The target is ParE, a plasmid stabilization system protein from unclassified Parabacteroides: MARRIVWTQNANLTLKDTLLYFRKRNGNNKYSRQLYDKFNEILLLVAQSPTIGGQTEIDNVRYIIPHPDYMIFYQYDTRKITVLTLWDCRQDPNRLKTKNS

The starting binder is a nanobody: QVQLVESGGGLVQAGGSLRLSCAVSGRDFFIFAMGWFRQAPGKEREFVATIIWPIGRALYADSVKGRFTISRDTAKNMVFLQMNSLKIEDTALYYCAVGSGRSPRSLREEEYYDYWGQGTQVTVSS

Computed backbone of the complex, before any changes:
């Protein structure tokens, strides 16, 4: 059986706020649905094979990048995947965009 | 319950260096980000630096880039701030803070962080 996918309260609140932001910005749900579908699709793969995610320096904590702007951090055991947080990688634009001047 | 204890503050001459440490203790708390804020007299508390705990990626305020380095020891649940080339304007009470990954807030904002230390004073003299 595939592992259950569990979202922590913090991760779930972050997801809801992220989707709401785009819903309000765009005036419709199109991008929010696409983003959610991408997150859910990759998490289903992780539930089958949790080691496909990148390693971290914390045992049993891994990450996946379902979208260029987001990382999802999760824990796993034999029974479940626990989504710990969704992190917006754009929070460090100076590190990702080297200053050329 | 989660407790943070800062150390390493003190008086230092401009151009000097100082290393702050912070230990987090407590049970069943996932550390996603741990970092430093500072507050000078009469000013609002401001972001200094934070480290994304699982991957070790650091974020810095523009005012401290190139002078300050944040690092961590995951085995001891400690974060460190190496402060070099200190300036008089770096004088402040420095707070350690930790967040567990709750909130859509930026890692640069106070509201992201769930638990705070009491602060350690850094005073830079001319």
């Amino acid at each position: 059986m595939a592992r259950r996918i569990v979202w922590t309260q913090n991760a779930n609140l972050t997801l809801k706020d992220t989707l709401l932001y785009f819903r309000k910005r765009n005036g419709n749900n199109k991008y929010s649905r696409q983003l959610y579908d991408k997150f859910n699709e990759i998490l289903l793969l992780v539930a089958q094979s949790p080691t496909i995610g990148g390693q971290t320096e914390i045992d049993n904590v891994r990450y996946i990048i379902p979208h260029p702007d987001y990382m999802i951090f999760y824990q796993y055991d034999t029974r479940k995947i626990t989504v710990l947080t969704l992190w917006d990688c754009r929070q460090d634009p100076n590190r990702l965009k080297t200053k050329n001047s | 319950q989660v407790q943070l204890v800062e150390s390493g503050g003190g008086l230092v001459q401009a151009g000097g260096s100082l290393r702050l440490s912070c230990a987090v203790s407590g049970r069943d708390f996932f550390i996603f980000a741990m970092g430093w804020f500072r507050q000078a007299p009469g000013k609002e508390r401001e972001f200094v630096a934070t480290i994304i705990w699982p991957i070790g990626r650091a974020l810095y305020a523009d005012s401290v880039k190139g002078r300050f380095t944040i690092s961590r020891d995951t085995a001891k649940n400690m974060v460190f701030l190496q402060m070099n080339s200190l300036k008089i304007e770096d004088t402040a009470l420095y707070y350690c803070a930790v967040g567990s990954g709750r909130s859509p807030r930026s890692l640069r904002e106070e509201e992201y962080y769930d638990y705070w230390g009491q602060g350690t004073q850094v005073t830079v003299s001319s």

The site spans a ParE helix bearing Asn10 to Asp17, strands displaying hydrophobic Tyr63, Phe73, Leu84 and Trp87, and polar loops around Glu57 and Asp92. All three of the nanobody's binding loops, CDR1 to CDR3, reach it. Numbering is sequential along each chain, and substitutions are always in the binder.

Every structure and verdict here comes from a prediction model, with nothing measured at the bench. Each mutant is built on and compared with the running best, initially the starting binder.

## Positions 102, 104 and 108

What happens with arginine 102 to glutamate, proline 104 to tyrosine and arginine 108 to leucine? These CDR3 residues respectively touch target Asn10 and Leu13, rest on Asp17, and form a salt bridge with Asp92.

Prediction: A large loss, with no reliable pose. Removing two positive charges near target aspartates may be costly.

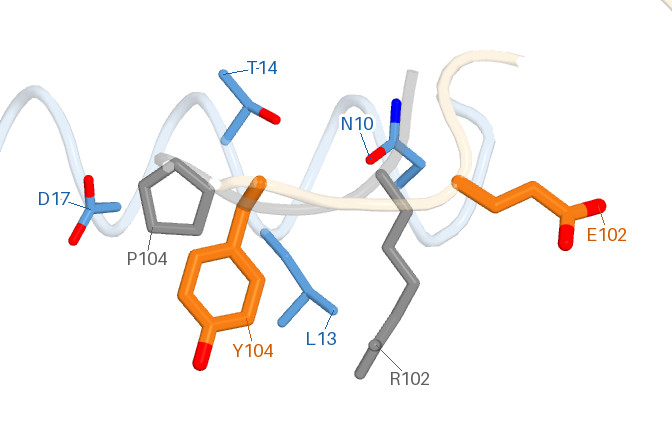
Proline 104 to tyrosine and arginine 102 to glutamate, with old side chains gray, new ones orange, and target Asn10, Leu13, Thr14 and Asp17 blue. Throughout, dashed lines are the polar contacts of just the one model drawn; a bond that most other predictions lack is treated as absent in the text.

## Positions 30, 54 and 100

How do phenylalanine 30 to leucine, proline 54 to valine and serine 100 to threonine fare? Phe30 touches target Leu84, and Ser100 hydrogen-bonds to target Asn10. CDR2's Pro54 meets target Thr56 and Phe73 and pairs backbones with Glu57.

Prediction: The calculation strongly disfavors them and finds no convincing pose. Proline's rigidity may support that backbone pairing.

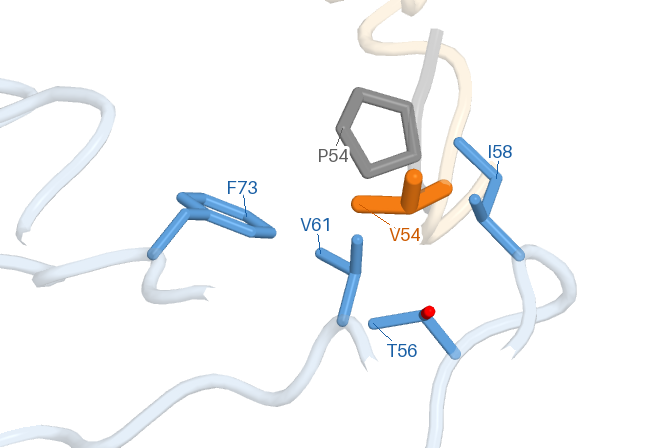
Proline 54 to valine, with target Thr56, Ile58, Val61 and Phe73.

## Positions 57, 58 and 59

What about arginine 57 to serine, alanine 58 to tyrosine and leucine 59 to phenylalanine, all in CDR2? Arg57 lies against target Arg95, while Ala58 grazes Asp92 and Leu59 packs against it.

Prediction: A large gain, making this the running best. The pose shifts. Tyr58 meets target Thr98 and Lys99 and hydrogen-bonds to the backbone of Asn100 and Ser101. Phe59 covers target Trp87, Asp92 and Asn94, while Ser57 skims Lys99. Added aromatic surface and less repulsion between arginines could both contribute.

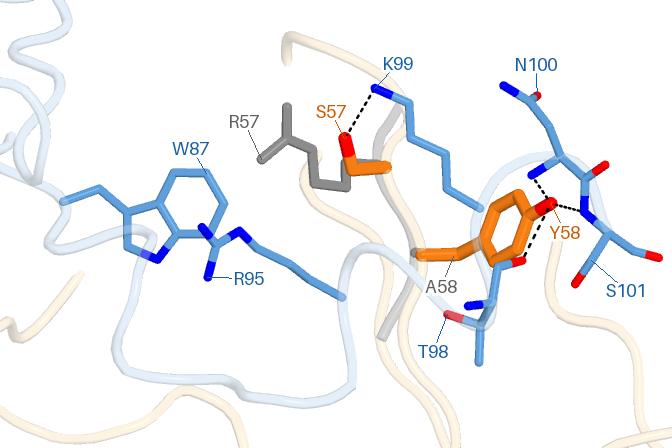
Alanine 58 to tyrosine and arginine 57 to serine, with target Arg95, Thr98, Lys99 and Ser101.

## Positions 52, 57 and 101

Where do isoleucine 52 to histidine, serine 57 to aspartate and glycine 101 to leucine lead? Ile52 contacts target Trp87, Ser57 skims Lys99, and Gly101's backbone hydrogen-bonds to Asn10 and Thr14.

Prediction: To a large loss and an uncertain pose. Position 101 may lack room for a side chain.

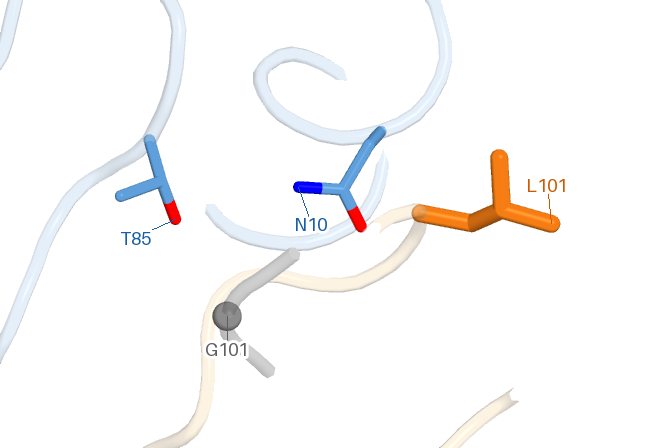
Glycine 101 to leucine, overlaid on the earlier pose with target Asn10 and Thr85.

## Positions 52, 101 and 106

And isoleucine 52 to leucine, glycine 101 to aspartate and serine 106 to aspartate? Ile52 and Gly101 have the contacts just described, and Ser106 brushes target Gln91.

Prediction: Strongly disfavored, again without a dependable pose. Crowding at 101 would fit both mutants, although both also replace Ile52.

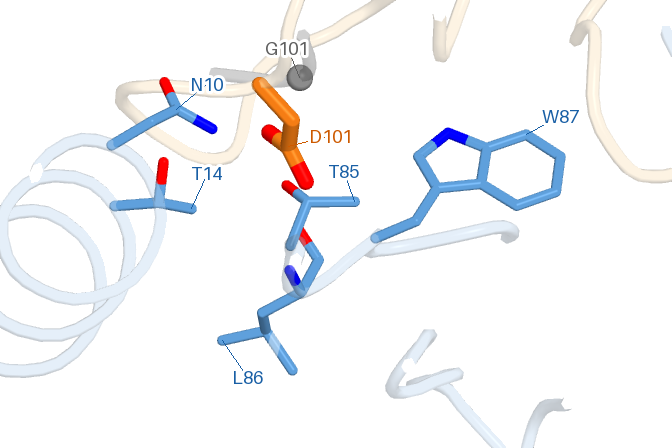
Glycine 101 to aspartate, overlaid on the earlier pose with target Asn10, Thr14 and Thr85.

## Positions 59, 100 and 108

What follows from phenylalanine 59 to glutamine, serine 100 to arginine and arginine 108 to alanine? Phe59 covers target Trp87, Asp92 and Asn94, Ser100's backbone bonds to Asn10 and Thr85, and Arg108 grazes Asp92 and Asn94.

Prediction: The loss is large. Gln59 and Arg100 make only glancing contacts, and Ala108 none that persist. Lost aromatic packing and fewer CDR3 hydrogen bonds are plausible causes.

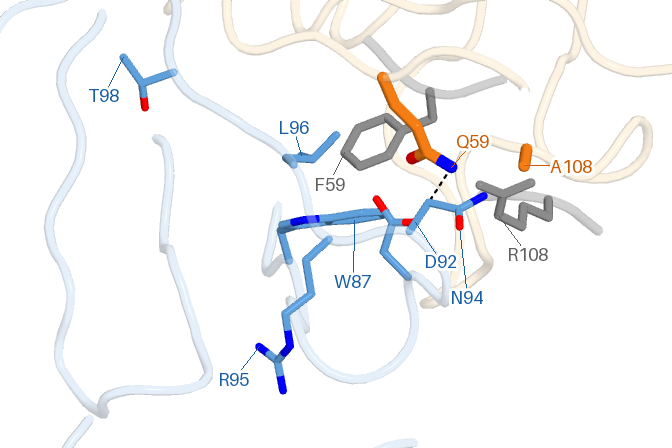
Phenylalanine 59 to glutamine and arginine 108 to alanine, with target Trp87, Asp92 and Asn94.

## Positions 55 and 100

How does the calculation treat isoleucine 55 to methionine with serine 100 to tyrosine? CDR2's Ile55 touches target Thr56 and Phe73, and Ser100 bonds to Asn10 and Thr85.

Prediction: It strongly disfavors the pair. Met55 adds target Tyr63 and Tyr100 keeps the Thr85 bond, but binder residues 100 and 101 stop hydrogen-bonding to Asn10, and Phe59 leaves Trp87. Bulk at 100 may unsettle CDR3.

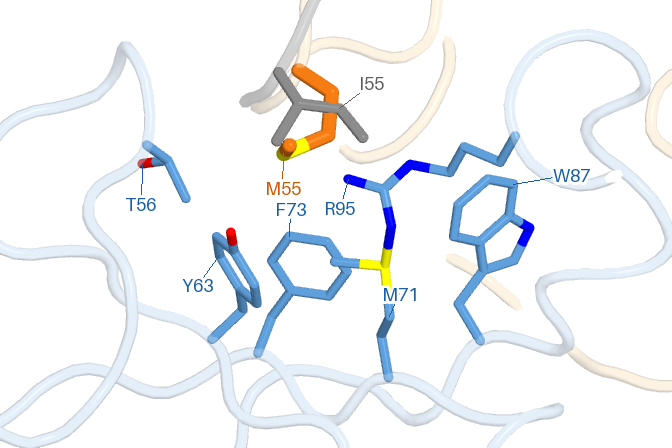
Isoleucine 55 to methionine, with target Thr56, Tyr63 and Phe73.

## Positions 32, 54 and 103

What of phenylalanine 32 to glutamate, proline 54 to leucine and serine 103 to arginine? CDR1's Phe32 contacts target Phe73, Thr85 and Trp87, and Pro54 pairs with Glu57. Ser103 touches target Trp87 and bonds to the backbone of Leu86 and Asp88.

Prediction: A large loss, with no trustworthy pose. Burying a charge among aromatic rings is probably unfavorable.

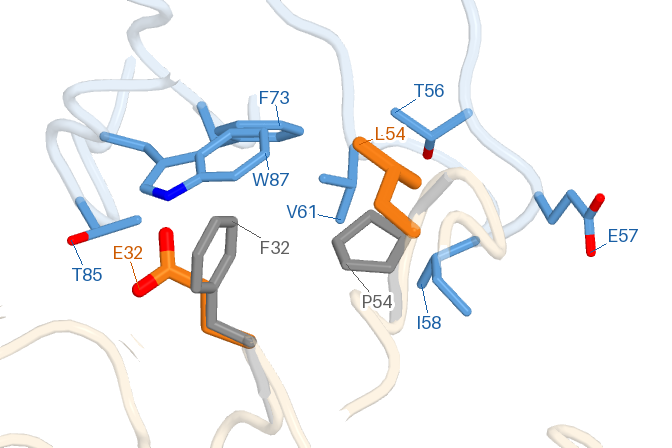
Proline 54 to leucine and phenylalanine 32 to glutamate, overlaid on the earlier pose with target Glu57, Phe73 and Trp87.

## Positions 32, 105 and 108

How do phenylalanine 32 to leucine, arginine 105 to lysine and arginine 108 to tyrosine compare? Phe32 contacts target Phe73, Thr85 and Trp87, while the arginines brush Gln91, Asp92 and Asn94.

Prediction: They are heavily disfavored. Leu32 keeps all three partners, Lys105 gains a backbone bond to target Gln91, and Tyr108 grazes it. However, binder Gly101 and Ser103 lose hydrogen bonds, suggesting a disturbed CDR3.

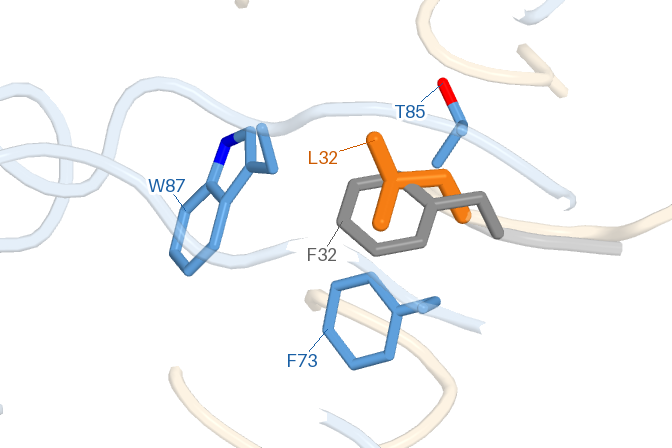
Phenylalanine 32 to leucine, with target Phe73, Thr85 and Trp87.

## Positions 31, 58 and 59

What comes of isoleucine 31 to arginine, tyrosine 58 to alanine and phenylalanine 59 to leucine? Ile31 has no stable contact, Tyr58 holds target residues 98 to 101, and Phe59 covers Trp87, Asp92 and Asn94.

Prediction: A large loss. Arg31 and Ala58 make no lasting contact, and Leu59 keeps only target Asp92. This suggests the two aromatics matter to the earlier gain.

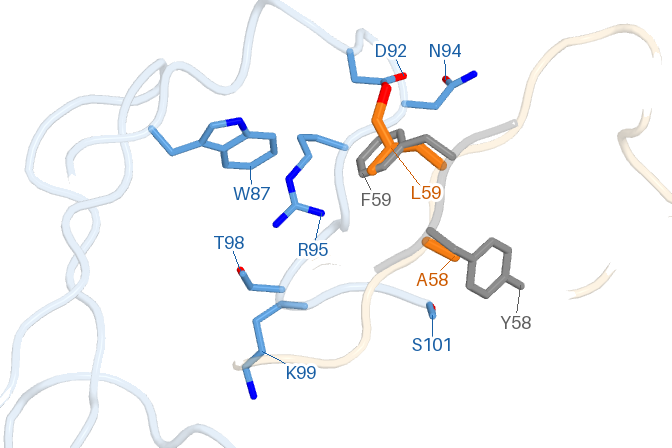
Tyrosine 58 to alanine and phenylalanine 59 to leucine, with target Trp87, Asp92, Thr98 and Lys99.

## Positions 32 and 112

What if phenylalanine 32 to leucine accompanies tyrosine 112 to phenylalanine? Phe32 contacts target Phe73, Thr85 and Trp87, and CDR3's Tyr112 just reaches Trp87.

Prediction: The pair is favored and becomes the running best. Leu32 retains target Phe73 and Trp87, Phe112 packs against Trp87, and binder Ser57 now bonds to Arg95's backbone. Dropping the hydroxyl may let the ring settle closer. Leu32 has now appeared in both a loss and a gain, so its own effect is unclear.

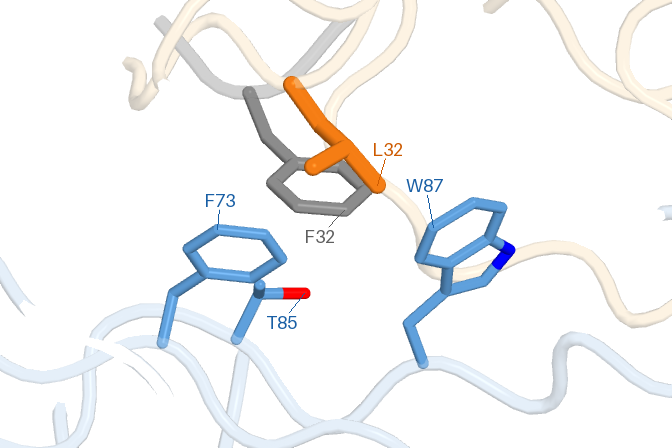
Phenylalanine 32 to leucine, with target Phe73, Thr85 and Trp87.

## Positions 30, 106 and 107

How about phenylalanine 30 to arginine, serine 106 to valine and leucine 107 to tryptophan? Phe30 rests on target Phe73, Leu84 and Thr85. Ser106 and Leu107's backbone hydrogen-bond to target Asp92, and Leu107 also touches Trp87.

Prediction: A large loss leaves the pose unresolved. Arginine is probably ill-suited to Phe30's hydrophobic surroundings.

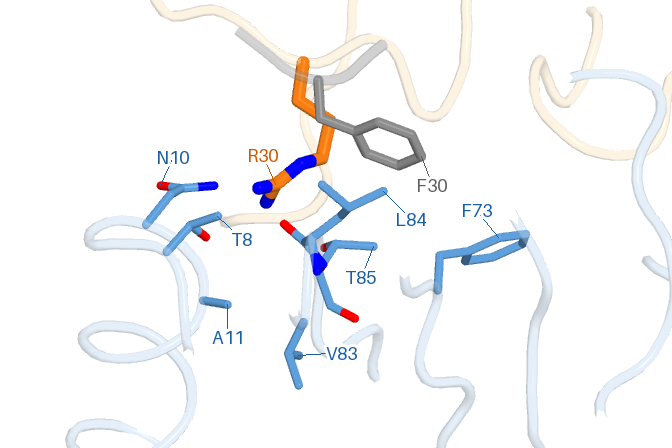
Phenylalanine 30 to arginine, overlaid on the earlier pose with target Phe73, Leu84 and Thr85.

## Positions 52, 56 and 58

What do isoleucine 52 to phenylalanine, glycine 56 to tyrosine and tyrosine 58 to phenylalanine do? Ile52 contacts target Trp87 and Arg95, while Gly56 and Tyr58 lightly touch the target's tail around Lys99.

Prediction: They are strongly disfavored, and no clear pose emerges. Two extra rings may crowd CDR2.

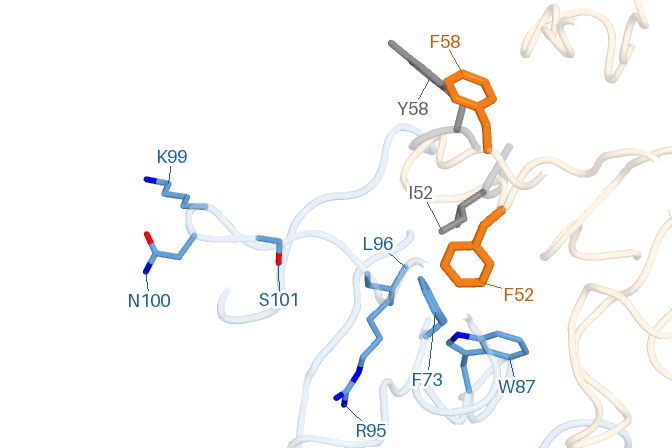
Isoleucine 52 to phenylalanine and tyrosine 58 to phenylalanine, with target Trp87, Arg95 and Lys99.

## Positions 59, 100 and 107

Where do phenylalanine 59 to tryptophan, serine 100 to threonine and leucine 107 to arginine land? Phe59 touches target Asn94 and Arg95, Ser100 bonds to Asn10 and Thr85, and Leu107 meets Trp87 and Asp92.

Prediction: A gain, and a new running best. Trp59 spans target Asp92, Pro93 and Asn94, and Thr100 keeps the Thr85 bond. Arg107 forms a salt bridge with target Asp92 and bonds to Asn94's backbone. Charge pairing and a broader ring plausibly suit this loop, though neither is tested alone.

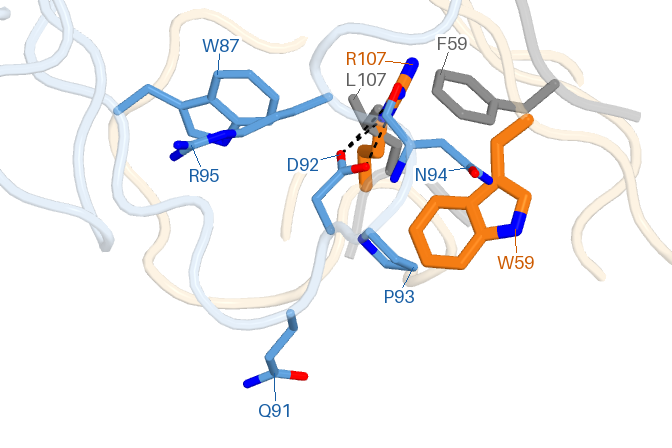
Phenylalanine 59 to tryptophan and leucine 107 to arginine, with target Asp92, Pro93 and Asn94.

## Positions 32, 55 and 102

What happens with leucine 32 to threonine, isoleucine 55 to glutamine and arginine 102 to serine? Leu32 and Ile55 share target Phe73 and touch Trp87 and Tyr63, respectively. Arg102 lies along the target helix, forming a salt bridge with Asp17.

Prediction: The result is a large loss with no credible pose, probably reflecting weaker hydrophobic packing and the missing charge.

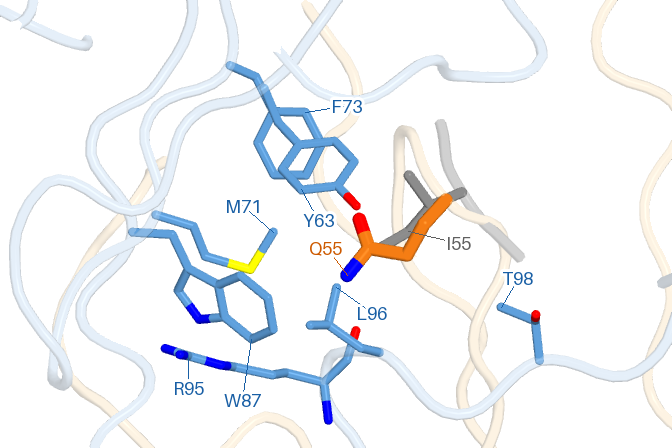
Isoleucine 55 to glutamine, overlaid on the earlier pose with target Tyr63, Phe73 and Trp87.

## Positions 32, 55 and 105

And leucine 32 to alanine, isoleucine 55 to serine and arginine 105 to phenylalanine? The first two cover the same target aromatics, and Arg105 brushes Gln91.

Prediction: Strongly disfavored, with the pose in doubt. Arg102 is intact this time, which points toward lost hydrophobic cover.

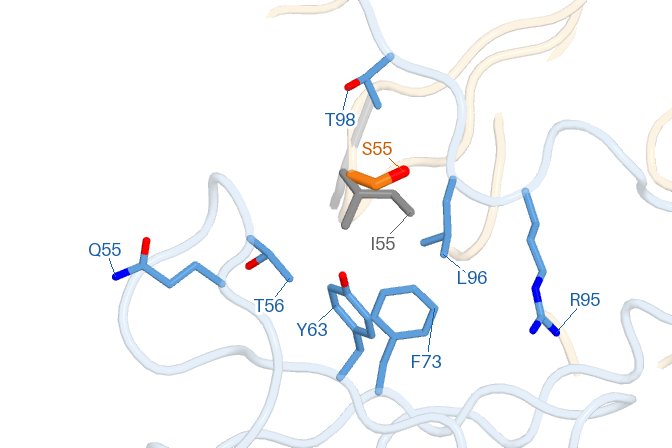
Isoleucine 55 to serine, overlaid on the earlier pose with target Thr56, Tyr63 and Phe73.

## Positions 55, 56 and 58

How do isoleucine 55 to arginine, glycine 56 to tryptophan and tyrosine 58 to arginine fare? Ile55 contacts target Thr56, Tyr63 and Phe73, and Gly56 grazes Lys97 and Thr98. Tyr58 pairs backbones with target Lys97 and rests on Thr98 and Lys99.

Prediction: A large loss. The pose shifts, and neither arginine finds a steady partner. Trp56 hydrogen-bonds to target Glu57, but Pro54's pairing with it disappears. The target's lysine-rich tail may repel the added charge.

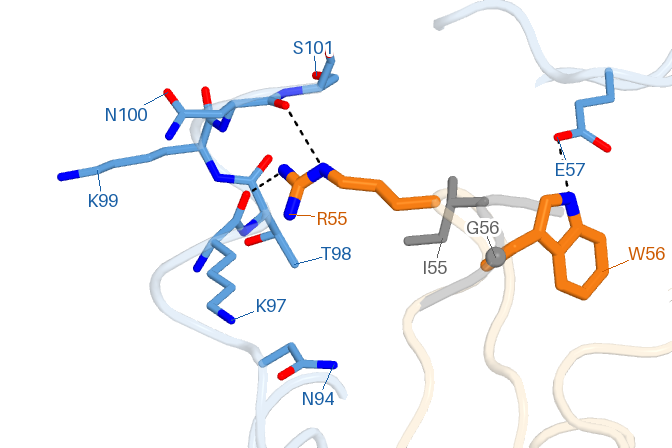
Isoleucine 55 to arginine and glycine 56 to tryptophan, with the old binder overlaid on the new pose beside target Glu57, Lys97 and Lys99.

## What ParE wants from a binder

The overall best carries Leu32, Ser57, Tyr58, Trp59, Thr100, Arg107 and Phe112. It is a large predicted gain over the start, with a confidently modelled interface.

Its sequence is: QVQLVESGGGLVQAGGSLRLSCAVSGRDFFILAMGWFRQAPGKEREFVATIIWPIGSYWYADSVKGRFTISRDTAKNMVFLQMNSLKIEDTALYYCAVGTGRSPRSRREEEFYDYWGQGTQVTVSS

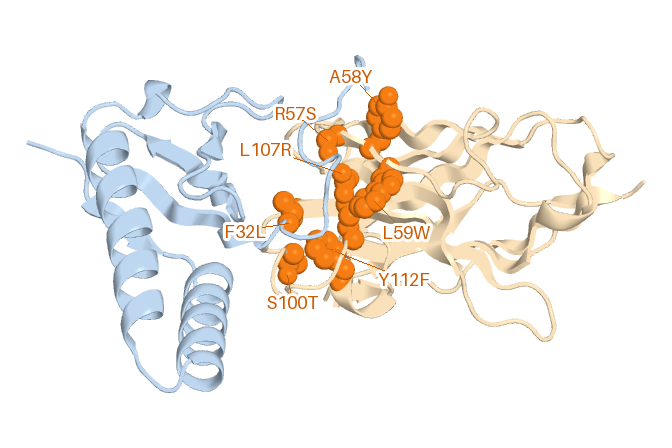
The final complex, with the target pale blue, the binder pale orange and side chains that differ from the start as orange spheres.

The predictions favor hydrophobic cover for the target's strands around Phe73 and Trp87, supplied by binder Phe30, Leu32, Ile52, Ile55 and Phe112. Along the target's tail, they favor small, polar Ser57 followed by aromatics at binder positions 58 and 59. Binder arginines 72, 102 and 107 pair with target Glu57, Asp17 and Asp92, respectively, while Pro54 and Thr100 provide backbone hydrogen bonds to target Glu57 and Thr85.

The calculation disfavors mutants with charged or polar residues at binder positions 30, 32 and 55, bulk at 56, 100 or 101, or replacements for Ile52 and Pro54. Because substitutions always come in groups, each of these positional preferences remains an inference.